# Editing a minibinder against ribosomal silencing factor RsfS

The target was ribosomal silencing factor RsfS from Dethiosulfovibrio.

Target sequence: MEYSKQADSVAKAVSDKRGNDVTIMDVREGSTIAEEFVVVTANSDVHMKTLCEAASDALEDLGVSHTVEGQTSSMWRLIDAGYLLVHVFSSRGREFYDLERIWGDHPHIKLENKD

Starting binder: EDPAEYYLGRAFRAVRESEDPEEVVEAAREALENLEGHPGFRLIALSAVLSALEKIGEEEKAEELKELGREQIEFVEERMSPRIVRRFKEALNR

Backbone model:
Amino acid sequence: MEYSKQADSVAKAVSDKRGNDVTIMDVREGSTIAEEFVVVTANSDVHMKTLCEAASDALEDLGVSHTVEGQTSSMWRLIDAGYLLVHVFSSRGREFYDLERIWGDHPHIKLENKD
Amino acid sequence: EDPAEYYLGRAFRAVRESEDPEEVVEAAREALENLEGHPGFRLIALSAVLSALEKIGEEEKAEELKELGREQIEFVEERMSPRIVRRFKEALNR
């Protein structure tokens, strides 16, 4: 299954900035307000900021409007790009909120972590 | 602590751990009431709870939660993009 150019571009951008466990999820069939998620794990608050900036820059390059929630959170920051929601978690946040458990019956692609 | 994290945590804990649909709906109601400055997180919390209730066949509680969501439409329209608002409304009427 192919994912949108927006999702692919964001996933690549956060992976290039060493985001961990980068996952693109197709959530069209769930009770959700989006068609796709990109989920990534950061290893620090500074890294969360870097990943959010990378995702935002990728969306800006595509001309896609977006907003950010949780900019000061150490657990979960959200970028709302319309059809696509980008979730930047700490390791603790990723495990606790566990979006893949809630929507895990849907197609997804997990990118390899970069070193 | 961040108040948004508190209410998100309660909603998702209820989704994960509660065996009582009333507790799940109440956690969602509290999130809707206390995440007014975080419209995206509110909608995600509502969507997660709705998905959980529908998965276990709690149709009456799912409909109750959809009614709560409908009460928030005007507020959400002022803060979210029109496309997200449209998708939200569609989910509430499914």

All structures and outcomes described here were predicted by a model, and none was measured experimentally.

## Helix 1 and the target's hydrophobic face

The first candidate, L8I/F12Y, was predicted to weaken binding. Both binder positions still touched target W76 and Y97, and position 12 also kept L99 and I102. Tyrosine's hydroxyl may have suited these greasy surroundings poorly, but the contacts gave no clear explanation. The starting binder remained the parent sequence.

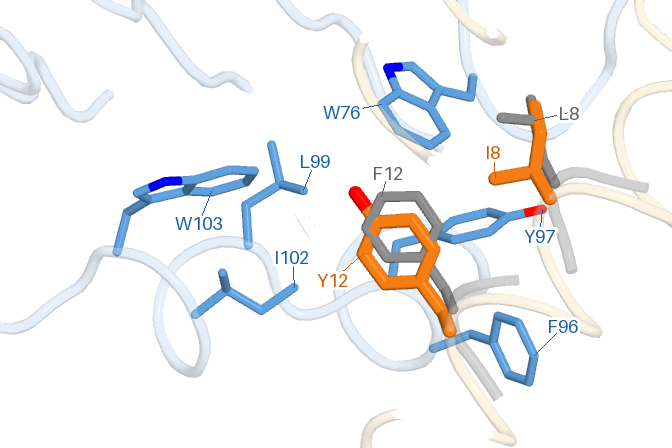
L8I/F12Y near target W76, Y97, L99 and I102, with old side chains in gray, new ones in orange and target residues in blue. Throughout, dashed lines are the polar contacts of just the one model drawn; the text counts only contacts that most of the models share.

## The start of helix 3

H38Y/G40S was predicted to improve binding. In the binder's loop, H38 had only grazed target E69, whereas Y38 rested against it. Binder S40 kept glycine's backbone hydrogen bond to E69 and added side-chain bonds to target E69 and D80. A small hydroxyl donor plausibly suited these carboxylates, although either edit could have driven the gain. This candidate became the parent sequence.

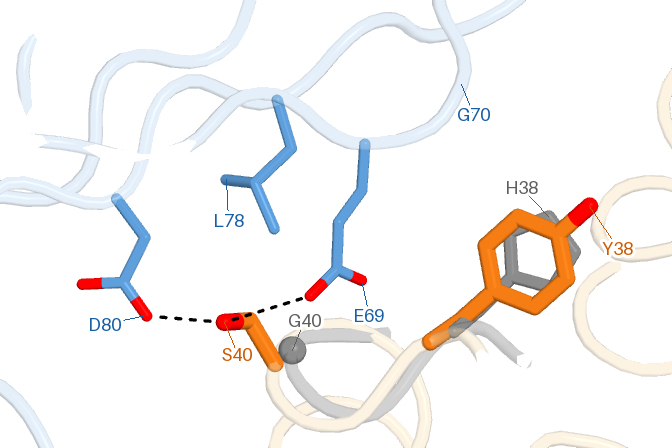
H38Y/G40S beside target E69, G70, L78 and D80.

## Polar edges and hydrophobic centre

With E5M/E54F, predicted binding was essentially unchanged, and the parent sequence was kept. Binder E5 had hydrogen-bonded to target S73 and the backbone of S74 and M75, while M5 merely brushed W76 and Y97. In helix 3, F54 gave up glutamate's bond to target S31 and found no lasting partner. These polar contacts appeared dispensable, though a new bond from binder E1 to target S73 may have compensated.

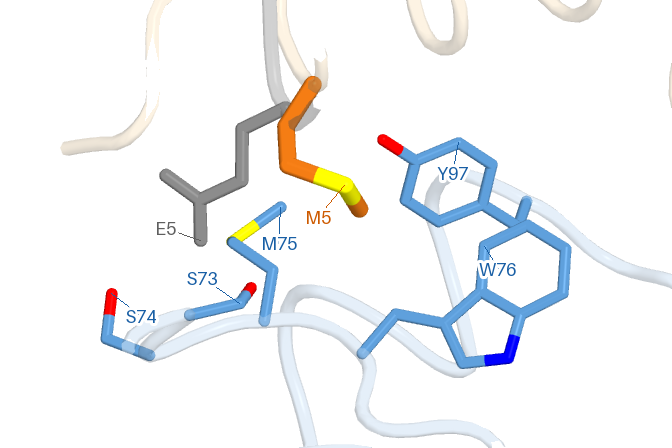
E5M near target S73, S74, M75, W76 and Y97.

L8V/F41N was predicted to impair binding severely. The shorter V8 reached target W76 but no longer Y97. In helix 3, binder F41 had lain against target E69, W76 and L78, whereas N41 only hydrogen-bonded to E69. The added polar bond probably could not repay the hydrophobic contact lost across both positions.

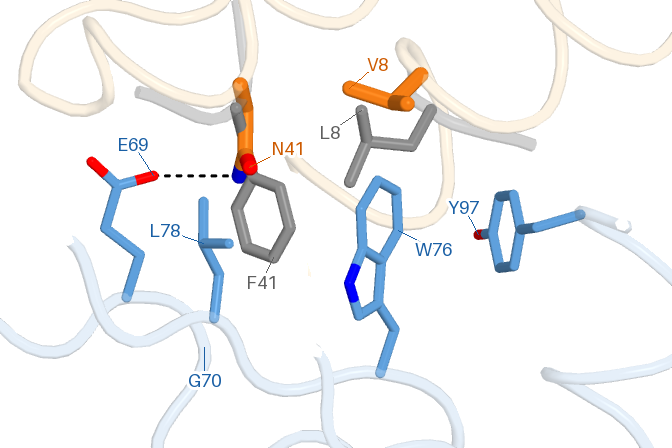
L8V/F41N with target E69, W76, L78 and Y97.

For F12I/Y38D, the predicted effect was strongly negative. The model could not place the binder reliably, so the new contacts were unknown. Isoleucine removed the ring that had spanned target W76, Y97, L99 and I102, and aspartate may have been repelled by target E69.

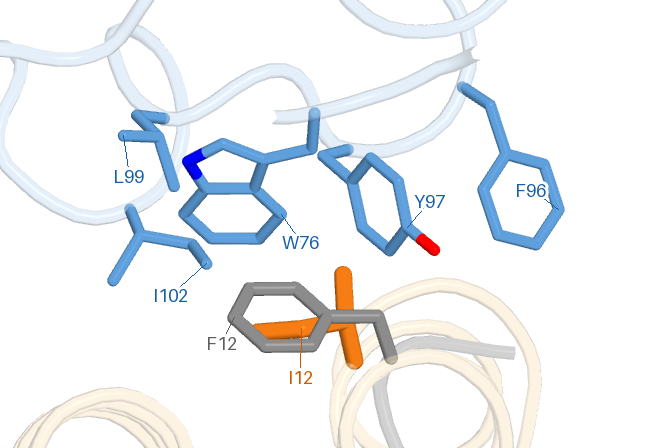
F12I and target W76, Y97, L99 and I102.

Predicted binding was also greatly reduced by F12R/I44A, again without a trustworthy bound arrangement. Arginine introduced a charge where F12 had met hydrophobic residues. Alanine was probably too short to replace binder I44, which had reached from helix 3 to target W76, L78 and L85.

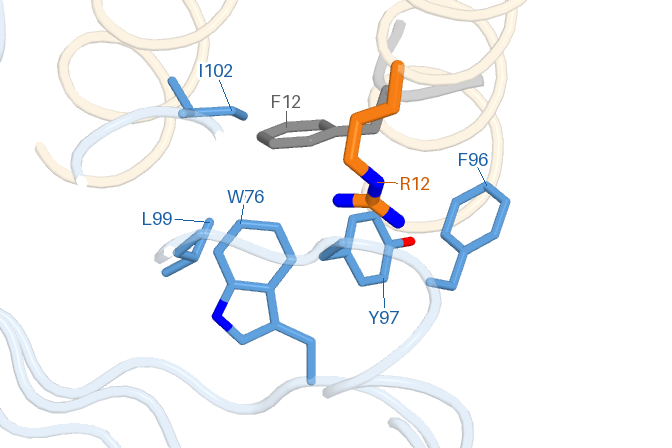
F12R, laid onto the earlier design's pose, near target W76, Y97, L99 and I102.

F12R/I44S was predicted to weaken binding sharply and likewise left the binder's placement uncertain. Serine, small and polar, offered no rescue at position 44. Because both of these candidates carried F12R, the cost of shortening I44 could not be separated out.

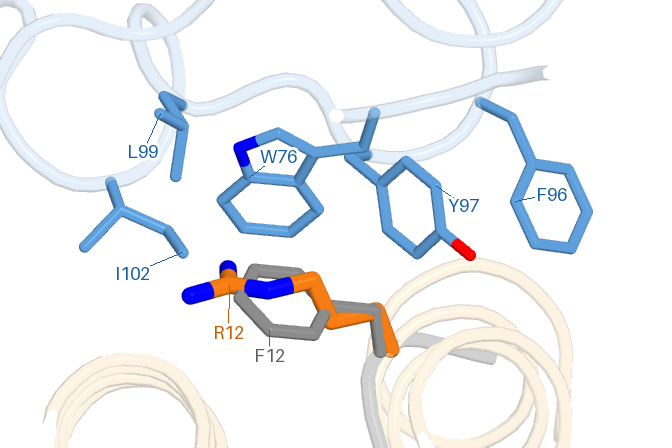
F12R beside target W76, F96, Y97, L99 and I102.

## Around target E69 and D80

V15A/S40R left predicted binding about the same. Binder R40 traded serine's side-chain bond to target E69 for a salt bridge with D80, bonds to the backbone of I33 and G82, and contact with L78 and L85. In helix 1, A15 lost valine's contact with target I102. A gain may have offset a loss, or both edits may have mattered little. Neither was carried forward.

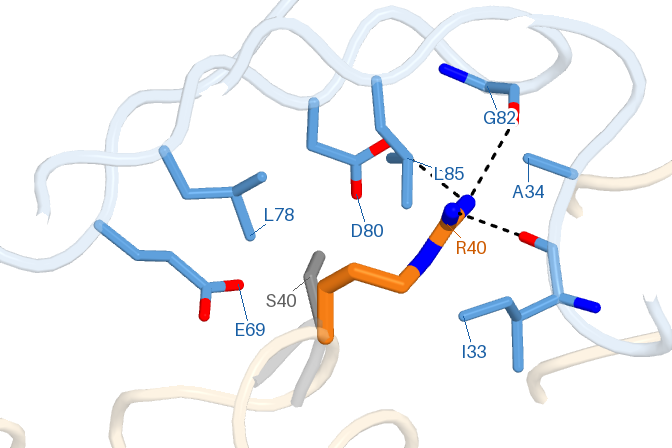
S40R among target I33, E69, L78, D80, G82 and L85.

The predicted effect of P39A/S40N was negative. Binder N40 preserved serine's hydrogen bonds to target E69 and D80 and also touched L78, while A39 added a backbone bond to E69. These local contacts did not account for the decline. Proline may have helped shape the start of helix 3, and binder E5 also lost its bonds to target S73 and S74.

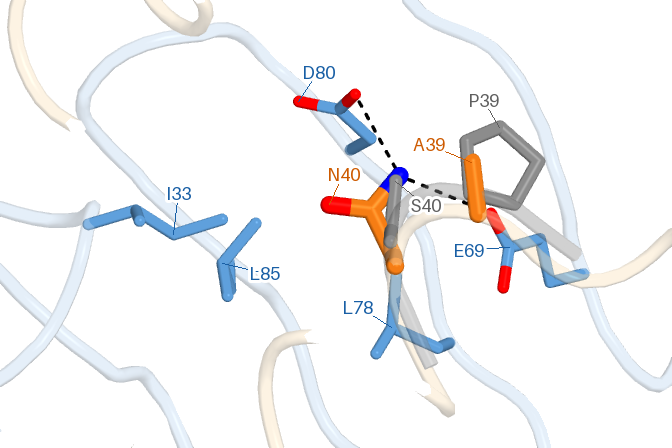
P39A/S40N near target E69, L78 and D80.

## Target W76, Y97 and the acidic patch

F12L/Y38W was predicted to impair binding. Binder L12 retained target W76, Y97 and I102 but fell short of L99, and W38 leaned on target E69 as tyrosine had. Leucine perhaps filled the hydrophobic site less completely than phenylalanine, although the bulkier tryptophan could also have contributed.

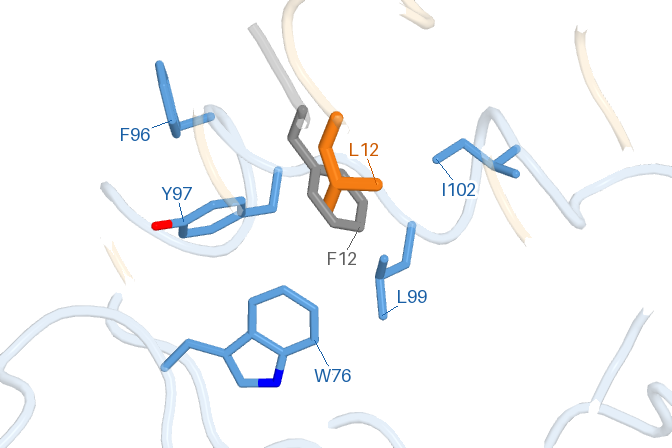
F12L with target W76, Y97, L99 and I102.

With F12N/S40A, predicted binding was reduced substantially. Binder N12 bonded to the backbone of target F96 and touched Y97, but abandoned W76, L99 and I102. Binder A40 touched target L78 but lacked the hydroxyl that had bonded to E69 and D80. The candidate thus gave up hydrophobic and polar contacts together, and the parent sequence still carried only H38Y/G40S.

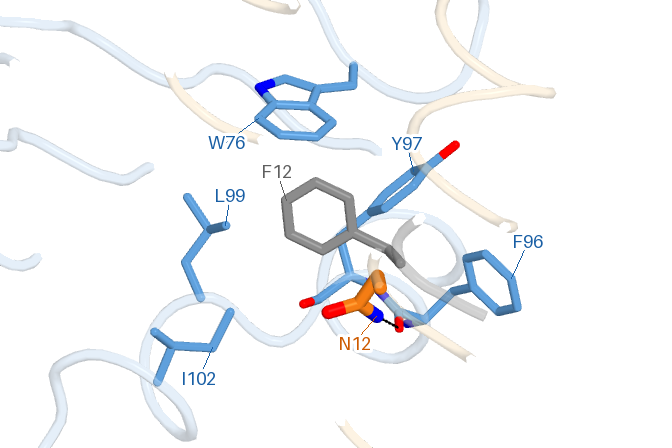
F12N near target W76, F96, Y97, L99 and I102.

## The arginines of helices 1 and 5

R16K/R83H was predicted to strengthen binding. Binder K16 kept arginine's hydrogen bond to the backbone of target F96 but no longer lay against that residue. In helix 5, H83 stayed beside target Y83 and replaced a salt bridge to E35 with simple contact. The contacts did not explain the gain, though exposed salt bridges often contribute little because water competes for both charges. Both edits joined the parent sequence.

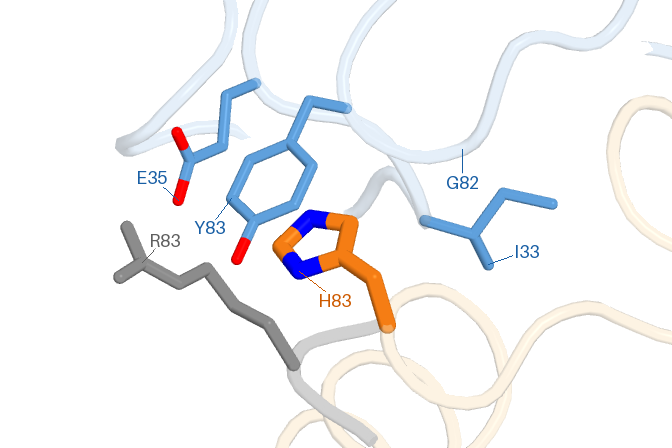
R83H beside target I33, E35, G82 and Y83.

## Helix 3 between the S31 loop and W76

Predicted binding was roughly unchanged by S47D/I84T, which was not adopted. Binder S47 had bonded to the backbone of target S31 and T32, whereas D47 engaged their side chains, kept the T32 backbone bond and touched W103. In helix 5, T84 held target I33 but lost G82. Binder E54 and R87 also lost their respective bonds to target S31 and T32, suggesting that the network had mostly been rearranged.

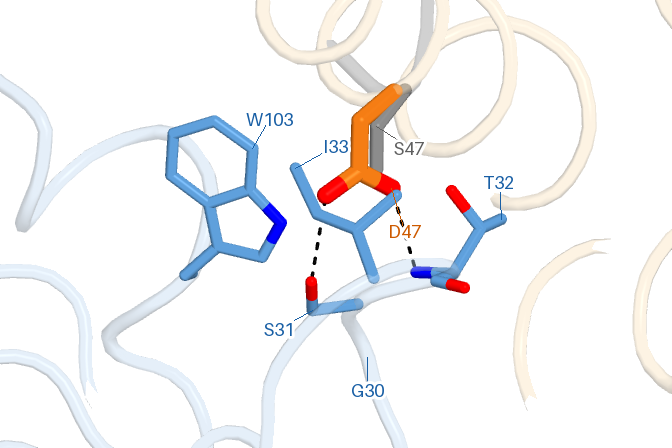
S47D with target S31, T32, I33 and W103.

F41S/S47D was predicted to weaken binding greatly. Binder D47 made the same contacts as in the preceding candidate. S41 hydrogen-bonded to target E69 but lost phenylalanine's contact with W76 and L78. Since S47D had been tolerated alongside I84T, the missing ring was the likelier cause.

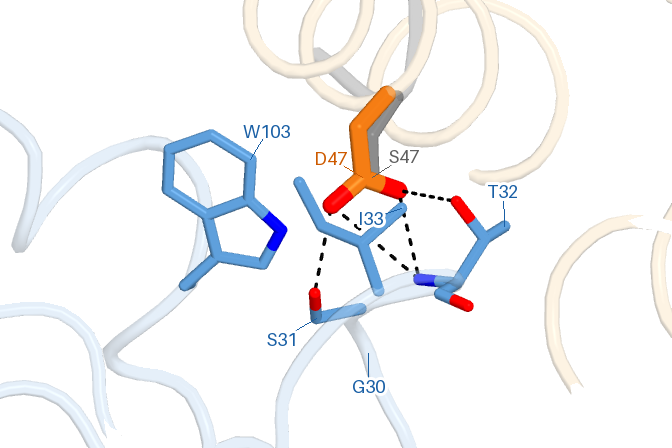
S47D near target G30, S31, T32 and W103.

For F41S/R79K, the predicted effect was again strongly negative. Binder position 79, in helix 4, made no sustained target contact as either arginine or lysine. S41 once more left target W76 and L78 behind, and binder S47 lost its bonds to the target backbone. With so conservative a partner edit, this was the clearest indication that the F41 ring mattered.

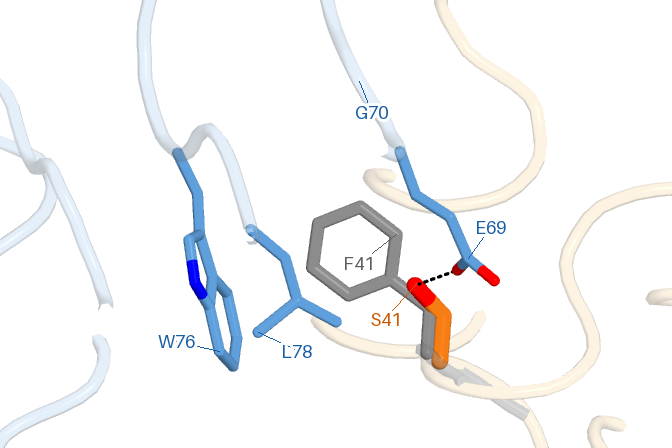
F41S beside target E69, G70, W76 and L78.

R13Y/S47D was predicted to impair binding. In helix 1, Y13 lay against target F96 as arginine had. Binder D47 added a hydrogen bond to target W103, while binder E54 and R87 again lost their bonds to S31 and T32. Burying a carboxylate near W103 may have been costly, but the contacts did not settle which edit was responsible.

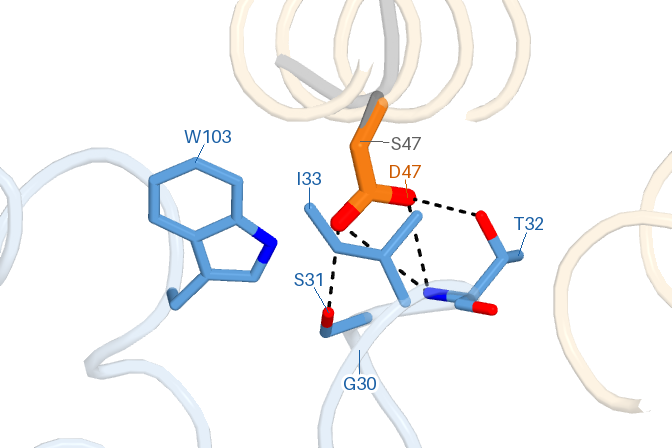
S47D among target S31, T32, I33 and W103.

## What the predictions favor on RsfS

The best design carried R16K/H38Y/G40S/R83H. Its interface was modelled with confidence, and its predicted binding was greatly improved over the starting binder.

Final binder: EDPAEYYLGRAFRAVKESEDPEEVVEAAREALENLEGYPSFRLIALSAVLSALEKIGEEEKAEELKELGREQIEFVEERMSPHIVRRFKEALNR

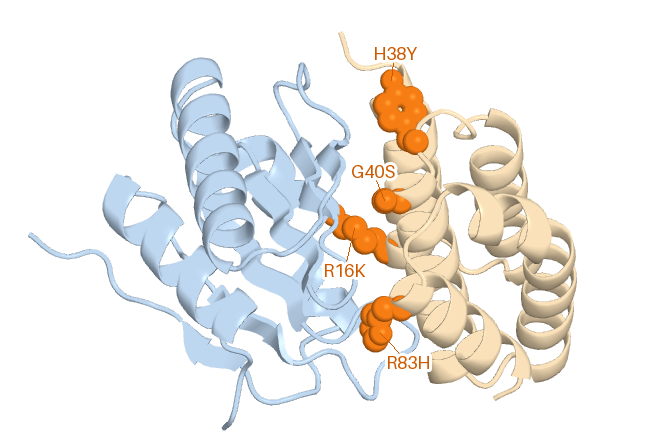
The whole final complex, with the target in pale blue, the binder in pale orange and side chains that differ from the start as orange spheres.

The predictions favored a hydrophobic core around target W76. Binder F12 covered W76, Y97, L99 and I102, and F41 covered W76 and L78, with L8 and I44 alongside. Every candidate that altered one of these positions had reduced predicted binding, although each carried a second edit.

At target E69 and D80, the predictions favored binder Y38 with a hydrogen-bond donor at position 40, preceded by P39. Serine served there and arginine appeared tolerable, but the asparagine candidate showed that such bonds were no guarantee. At the rim, K16 and H83 were favored as a pair, while S47 sufficed against the target's S31 loop and the glutamates at binder positions 5 and 54 seemed replaceable.

Above all, the predictions argued against small, polar or charged replacements in the core, even when they added a hydrogen bond.